Client: My target is a bacterial DUF488 domain-containing protein: MSREARIRVARIYDDVEPDDGQRVLVDRIWPRGIRKDDPRVGIWCKGVAPSTELRQWYHHQPERFDEFAARYEAELSGSAALAELHTLAQGGVVTLVTATREVAGSHVAVLANLLKAR

The starting binder is an antibody Fv: VH: QVQLVQSGAEVKKPGASVKVSCKAFGYTFTIYDLHWVRQAPGQGLEWVGWINPDDGDTNYAQKFQGRVTMTRDTSISTAYMELSRLRSDDTAVYYCARLIINRANPNNPPYWGQGTMVTVSS VL: DIQMTQSPSSVSASVGDRVTIACRASQSLLGALNWYQQRPGKAPQLLIYAISKLESGVPSRFSGSGSGTDFTLTINSLQPEDFATYYCQQSYRRNLTFGGGTKLEIK

Here is the predicted structure of the unmutated complex.
Amino acid sequence: MSREARIRVARIYDDVEPDDGQRVLVDRIWPRGIRKDDPRVGIWCKGVAPSTELRQWYHHQPERFDEFAARYEAELSGSAALAELHTLAQGGVVTLVTATREVAGSHVAVLANLLKAR
Amino acid sequence: QVQLVQSGAEVKKPGASVKVSCKAFGYTFTIYDLHWVRQAPGQGLEWVGWINPDDGDTNYAQKFQGRVTMTRDTSISTAYMELSRLRSDDTAVYYCARLIINRANPNNPPYWGQGTMVTVSS
Amino acid sequence: DIQMTQSPSSVSASVGDRVTIACRASQSLLGALNWYQQRPGKAPQLLIYAISKLESGVPSRFSGSGSGTDFTLTINSLQPEDFATYYCQQSYRRNLTFGGGTKLEIK
Repeated sequence: MSREARIRVARIYDDVEPDDGQRVLVDRIWPRGIRKDDPRVGIWCKGVAPSTELRQWYHHQPERFDEFAARYEAELSGSAALAELHTLAQGGVVTLVTATREVAGSHVAVLANLLKAR
Repeated sequence: QVQLVQSGAEVKKPGASVKVSCKAFGYTFTIYDLHWVRQAPGQGLEWVGWINPDDGDTNYAQKFQGRVTMTRDTSISTAYMELSRLRSDDTAVYYCARLIINRANPNNPPYWGQGTMVTVSS
Repeated sequence: DIQMTQSPSSVSASVGDRVTIACRASQSLLGALNWYQQRPGKAPQLLIYAISKLESGVPSRFSGSGSGTDFTLTINSLQPEDFATYYCQQSYRRNLTFGGGTKLEIK
């Protein structure tokens, strides 16, 4: 089974799907309106989230996405948190979970590509 | 290899406090919640609370609110549980454990410390 | 909080017997139900996660079943080393809860 088949993406506010495998919240800030014990979170791996500086610089501006992705990948270089995500993905399906509304233009899209790569 | 190593047994008088430590080895300490679970002699397992080691956030079982404090020191990969105003019925083995909500993957098992006996007696 | 109810609280059985232990949750767990074995003086050891998945190294005589709120641990052909206390545990909510335990004793 390829790594691409093992990585899924979801919003925290959507229903849990049976095929989600291990859910991992990858946001730095706890999602609004989500109780501390909400089952949809799974593991909270905030260490892979973009720095506050980078997130604020990006400020949801789509024209900046390519530079955001490059800077974010640089932040993740040598990341122990990213290495833990790779380990989880070797054991089965991992669903990256985010509160972000625009998933395709977010850090989760960058993370998913990194975890699918060999 | 993942391992959780706890501090040694404690004997305390009623009204005192106890602080139990749990040192983590073999994984990135800040990624996984640590849970504390206790077991009085001859009794079942009782969840005390969790700590997120990354930001220090905690949540405690209602029974322990106001008496328990969980902290950590990320520089030495160590979590702490402090229980104050001890009573004789706080006599128990206290475990720290790395537990996963809704575990689906086989390579992420739970890990338990060896337990710390806390005896509260006059 | 999710309440976990185990029955029976204790069971006496002979080597070779089939034993079943029941666990009921106060709400649906969506598959987040574990079973632990605890021998005297030892930390709990995971037997089964996600209702029915055997932890690595657990003998196949252990099996788990159930759905929603009702779950069963089954031990086929009981062995002397199975003499222990068994706990179900929900891991659906981060505020974990355990069943009251079932002590398995040899006749």

How does it sit on the target?

Consultant: Numbering each chain sequentially, heavy Thr28, Ile31 and Tyr32 in CDR-H1 meet the target helix carrying Ala80 and Glu84. Heavy Asp55 and Asp57 form salt bridges with target Lys46 and Lys36, respectively. CDR-H3 reaches target Gly21, Ile43 and the helix end around Leu88, while CDR-L3 covers the target loop around Asp37. These structures and all the binding effects come from computation, not measurement.

Client: Light Arg93 forms a salt bridge with target Asp37 and rests against Pro39. Is Arg93→His likely to make the binder stickier?

Consultant: No, it is predicted to be far less sticky. The mutant has no reliable modelled placement. Histidine is shorter and mostly neutral, so it probably cannot replace the charge pairing.

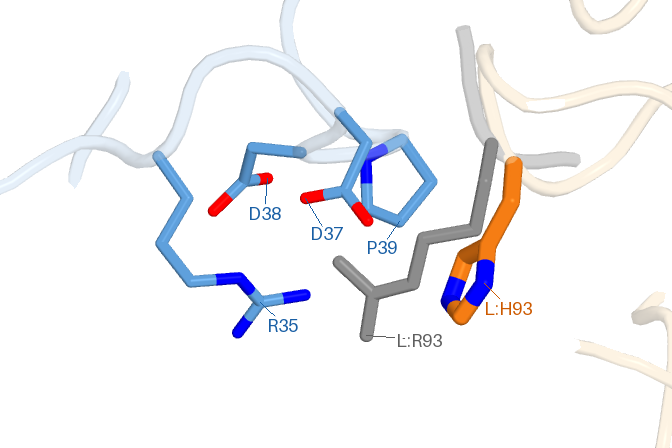
Light Arg93→His, old side chain gray and new orange, with target Arg35, Asp37, Asp38 and Pro39 in blue. Dashes in these pictures mark polar contacts in a single prediction; a bond that most other predictions lack is treated as absent in the text.

Client: Heavy Ile31 nestles against target Cys45, Ala81 and Glu84. Is Ile31→Tyr better, worse or the same for binding?

Consultant: Far worse, by prediction. How this mutant sits is also uncertain, but the aromatic ring may be too bulky for the space isoleucine fills.

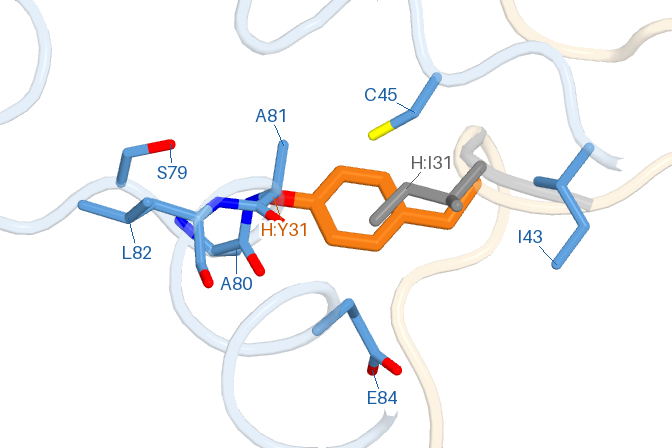
Heavy Ile31→Tyr, overlaid on the earlier design's pose, near target Cys45, Ala81 and Glu84.

Client: Light Ile51, in CDR-L2, has no consistent target contact. With Ile51→Ala, would the binder hold on more firmly?

Consultant: Yes, a firmer hold is predicted, and this mutant becomes the working design. Alanine makes no consistent contact either, but heavy Asn102 and Asn105 gain hydrogen bonds to the backbones of target Pro39 and Val93, respectively, while light Arg93 leaves Pro39. The smaller side chain may let CDR-H3 settle differently.

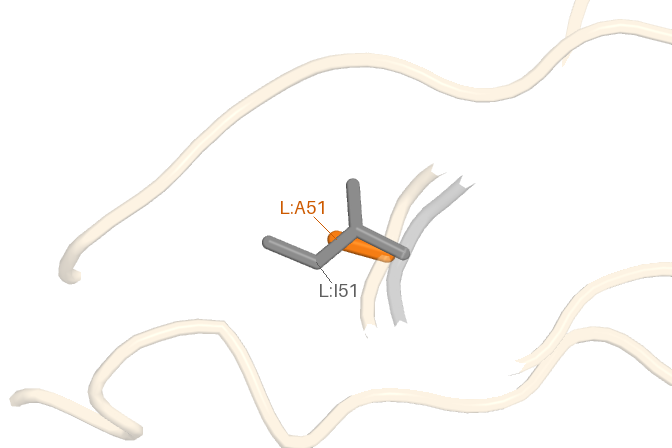
Light Ile51→Ala, with no target residue near enough to show.

Client: Light Leu30, in CDR-L1, also lacks a lasting contact. Is Leu30→Lys likely to make the binder stickier?

Consultant: Yes, it is predicted to be far stickier, so it joins the working design. Lysine has no regular partner either, and the contacts do not explain the gain. Longer-range attraction to acidic target residues is one possibility.

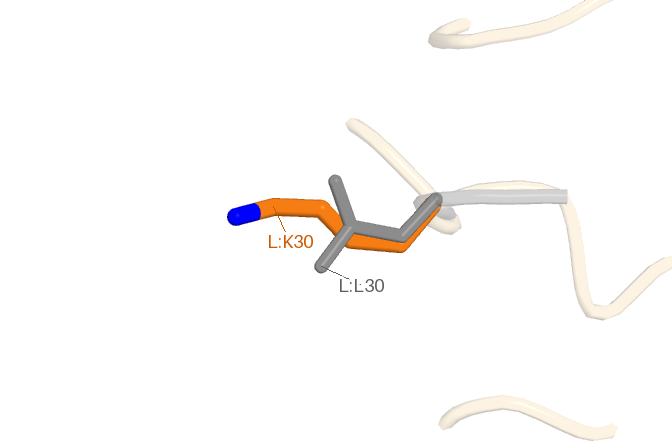
Light Leu30→Lys, with no target residue in drawing range.

Client: Light Tyr92 leans on target Pro39. How does Tyr92→Arg compare with the working design?

Consultant: Its computed binding is worse. Arginine still meets target Pro39, and light Arg93 now does too. Aromatic rings stack well against proline, which a flexible, charged side chain may imitate poorly.

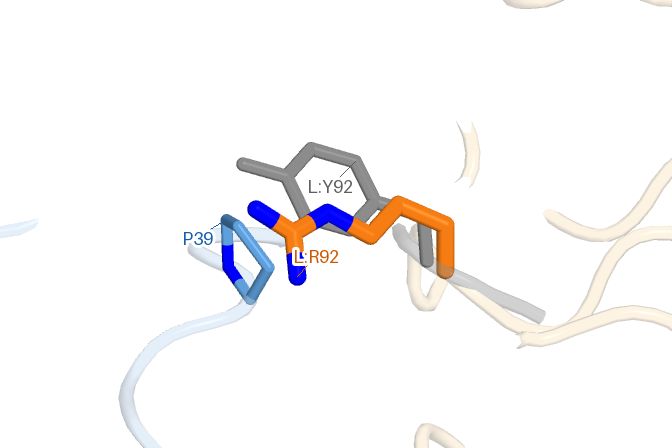
Light Tyr92→Arg beside target Pro39.

Client: Heavy Tyr32 touches target Ile43 and Glu84, hydrogen bonding to the latter. Would Tyr32→Asn give a firmer hold?

Consultant: No, the expected hold is about as firm, so tyrosine stays. Asparagine only grazes target Ile43, and heavy Thr28, Ile100 and Ala104 lose packing contacts. New hydrogen bonds, from heavy Thr28's backbone to target Glu84 and heavy Asn102 to target Gln22, may compensate.

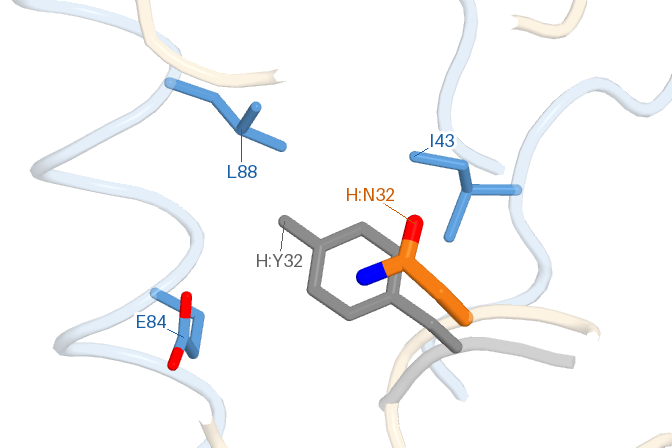
Heavy Tyr32→Asn with target Ile43, Glu84 and Leu88.

Client: Light Asn95 just brushes target Asp37. Should Asn95→Trp make the binder stickier?

Consultant: No, it is modelled as far less sticky. Tryptophan presses against target Asp37, but heavy Ile101 loses target Gly42, and heavy Asn102 loses its bond to target Pro39. The large ring may displace CDR-H3, outweighing any relief as light Arg93 parts from the similarly charged target Arg35.

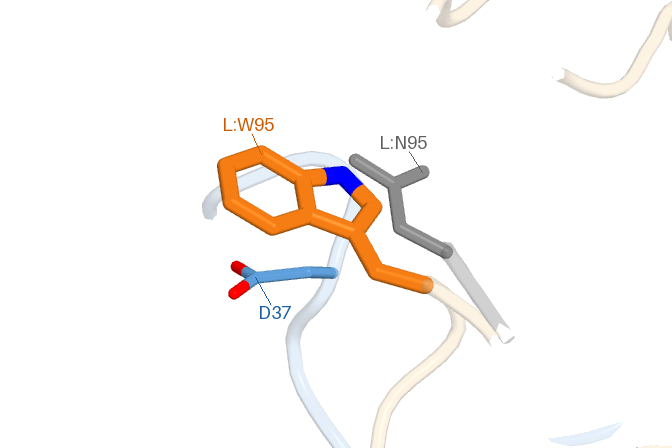
Light Asn95→Trp beside target Asp37.

Client: Heavy Thr28 sits against target Ala80. Is Thr28→Leu better, worse or the same?

Consultant: Worse, according to the prediction. Leucine reaches both target Ala80 and Ala81, but heavy Ile31, heavy Asn105 and light Arg93 lose their packing against target Ala81, Gly91 and Asp37, respectively. The extra bulk seems to compete with its neighbour and shift the fit.

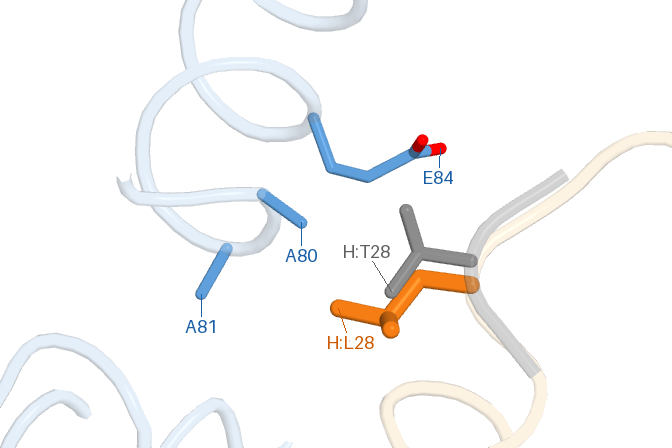
Heavy Thr28→Leu with target Ala80, Ala81 and Glu84.

Client: Heavy Pro106, in CDR-H3, skims target Gly91. Would Pro106→Asn tighten the hold?

Consultant: No, the predicted hold is much the same, and proline stays. Asparagine lies against target Gly91 and forms a backbone-to-backbone hydrogen bond with it. Losing proline's rigidity may cancel that benefit.

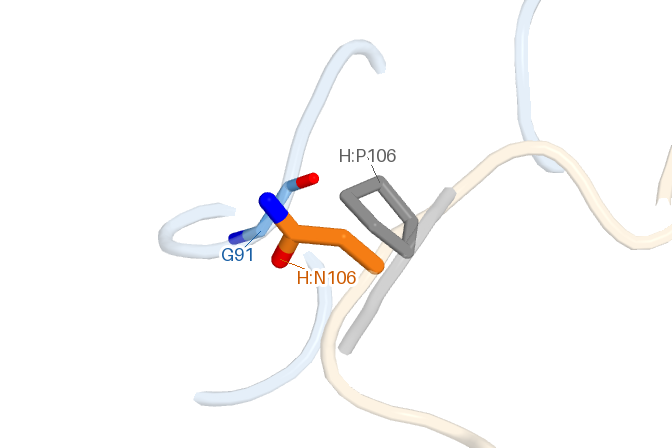
Heavy Pro106→Asn beside target Gly91.

Client: Back at light Tyr92, which rests on target Pro39, is Tyr92→Thr likely to be stickier?

Consultant: No, it is expected to be less sticky. Threonine hardly reaches the proline, and added contacts from heavy Ile101 to target Val41 and light Arg93 to target Pro39 apparently fall short. Together with the arginine mutant, this suggests the ring matters.

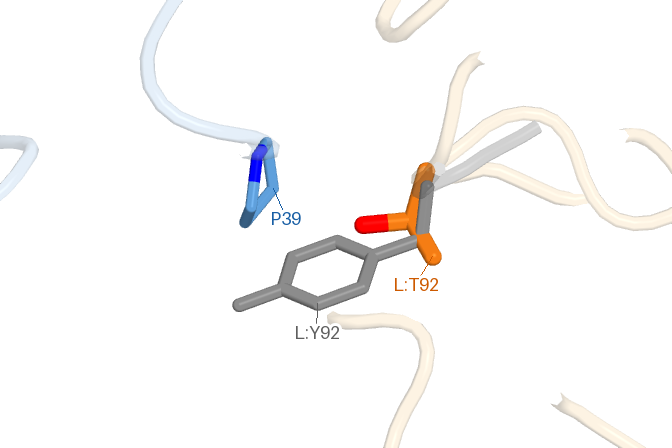
Light Tyr92→Thr beside target Pro39.

Client: Heavy Arg103, in CDR-H3, makes only glancing contact with target Gln22. Is Arg103→Ser better, worse or the same?

Consultant: Better in predicted binding, so it enters the working design. Serine fits against target Gln22 and hydrogen bonds to it. Heavy Asp57 gains packing against target Lys36, though heavy Ile100, heavy Ala104 and light Arg93 lose some of theirs. The benefit could come from the new bond or from shedding a long, charged side chain.

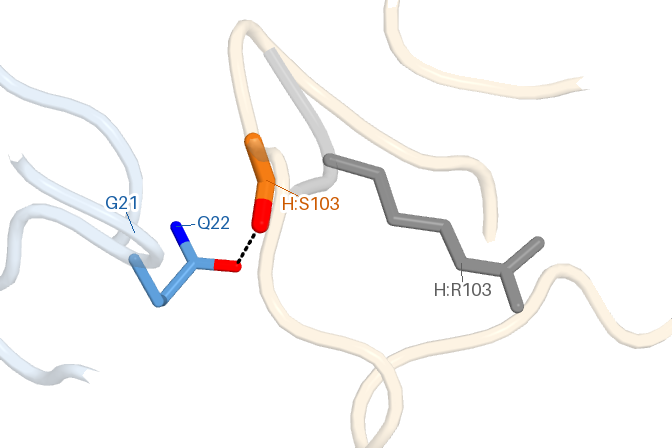
Heavy Arg103→Ser with target Gly21 and Gln22.

Client: Light Arg94 hydrogen bonds to the backbone of target Lys36 and lies along Asp37. Would Arg94→Tyr hold more firmly?

Consultant: No, the computed hold is far weaker. Tyrosine still touches target Asp37 but bonds to the backbone of Gly42 instead, and light Arg93 loses its salt bridge. As with Arg93→His, removing positive charge beside this aspartate appears costly.

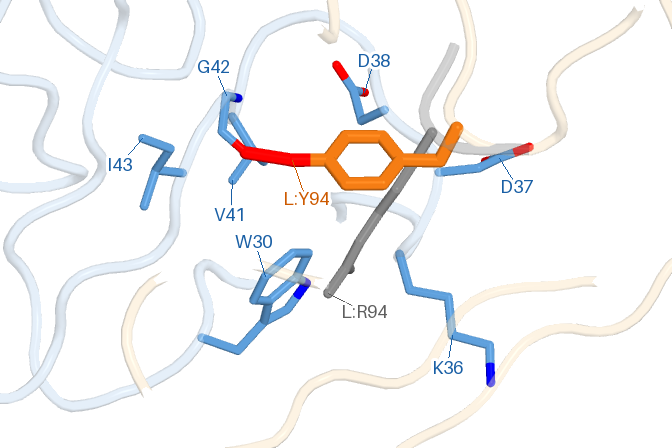
Light Arg94→Tyr among target Lys36, Asp37, Asp38 and Gly42.

Client: Heavy Ser103 now touches and hydrogen bonds to target Gln22. Is Ser103→Ala likely to add stickiness?

Consultant: No, predicted binding is about unchanged, so serine stays. Alanine only brushes target Gly21 and Gln22. This suggests that removing arginine matters more than serine's bond, although a new hydrogen bond from light Lys30 to the backbone of target Val16 could mask a loss.

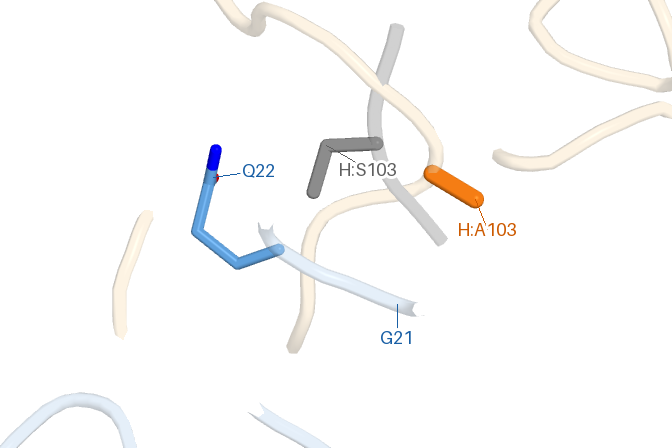
Heavy Ser103→Ala with target Gly21 and Gln22.

Client: Heavy Ala104 shares a backbone-to-backbone hydrogen bond with target Gly21. Is Ala104→Ser better, worse or the same?

Consultant: About the same, as modelled, and alanine stays. The bond persists, and light Asn95 gains contact with target Asp37. A backbone interaction plausibly works with either small side chain.

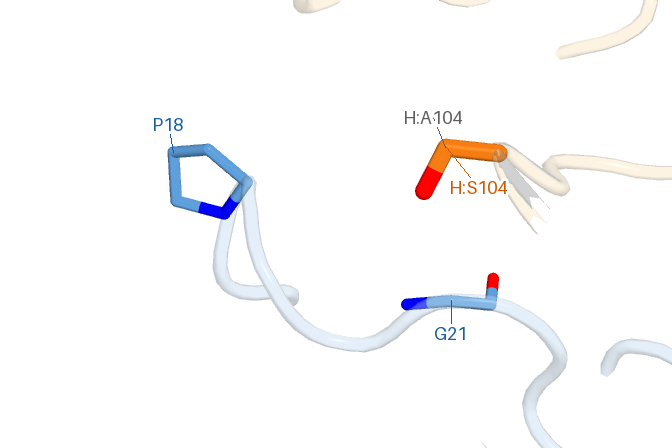
Heavy Ala104→Ser with target Pro18 and Gly21.

Client: Which design ranks best overall?

Consultant: The one combining light Ile51→Ala, light Leu30→Lys and heavy Arg103→Ser. It is predicted to bind far better than the start, with a confidently modelled interface. Its sequence is: VH: QVQLVQSGAEVKKPGASVKVSCKAFGYTFTIYDLHWVRQAPGQGLEWVGWINPDDGDTNYAQKFQGRVTMTRDTSISTAYMELSRLRSDDTAVYYCARLIINSANPNNPPYWGQGTMVTVSS VL: DIQMTQSPSSVSASVGDRVTIACRASQSLKGALNWYQQRPGKAPQLLIYAASKLESGVPSRFSGSGSGTDFTLTINSLQPEDFATYYCQQSYRRNLTFGGGTKLEIK

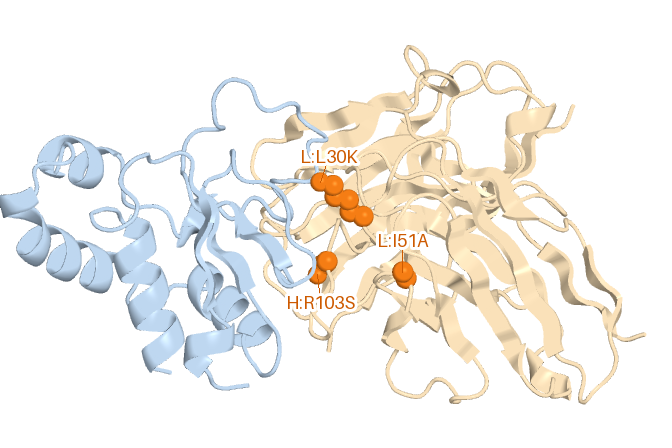
The whole final complex, target pale blue and binder pale orange, with side chains that differ from the start as orange spheres.

Client: What does this target want from a binder?

Consultant: The predictions favor arginines at light 93 and 94 facing target Asp37, an aromatic ring at light 92 against target Pro39, and modest branched side chains, heavy Thr28 and Ile31, along the helix. Heavy Asp55 and Asp57 pair with target lysines, and heavy Asn102, Asn105 and Asn107 bond to target backbone, though no substitution tests them.

They also favor a small residue at heavy 103 and, outside the direct contacts, alanine at light 51 and lysine at light 30. Heavy 32, 104 and 106 each tolerate the one alternative tried. Avoid removing the CDR-L3 positive charges or adding bulk at heavy 28, heavy 31 or light 95: even where a larger side chain touches more of the target, predicted binding suffers.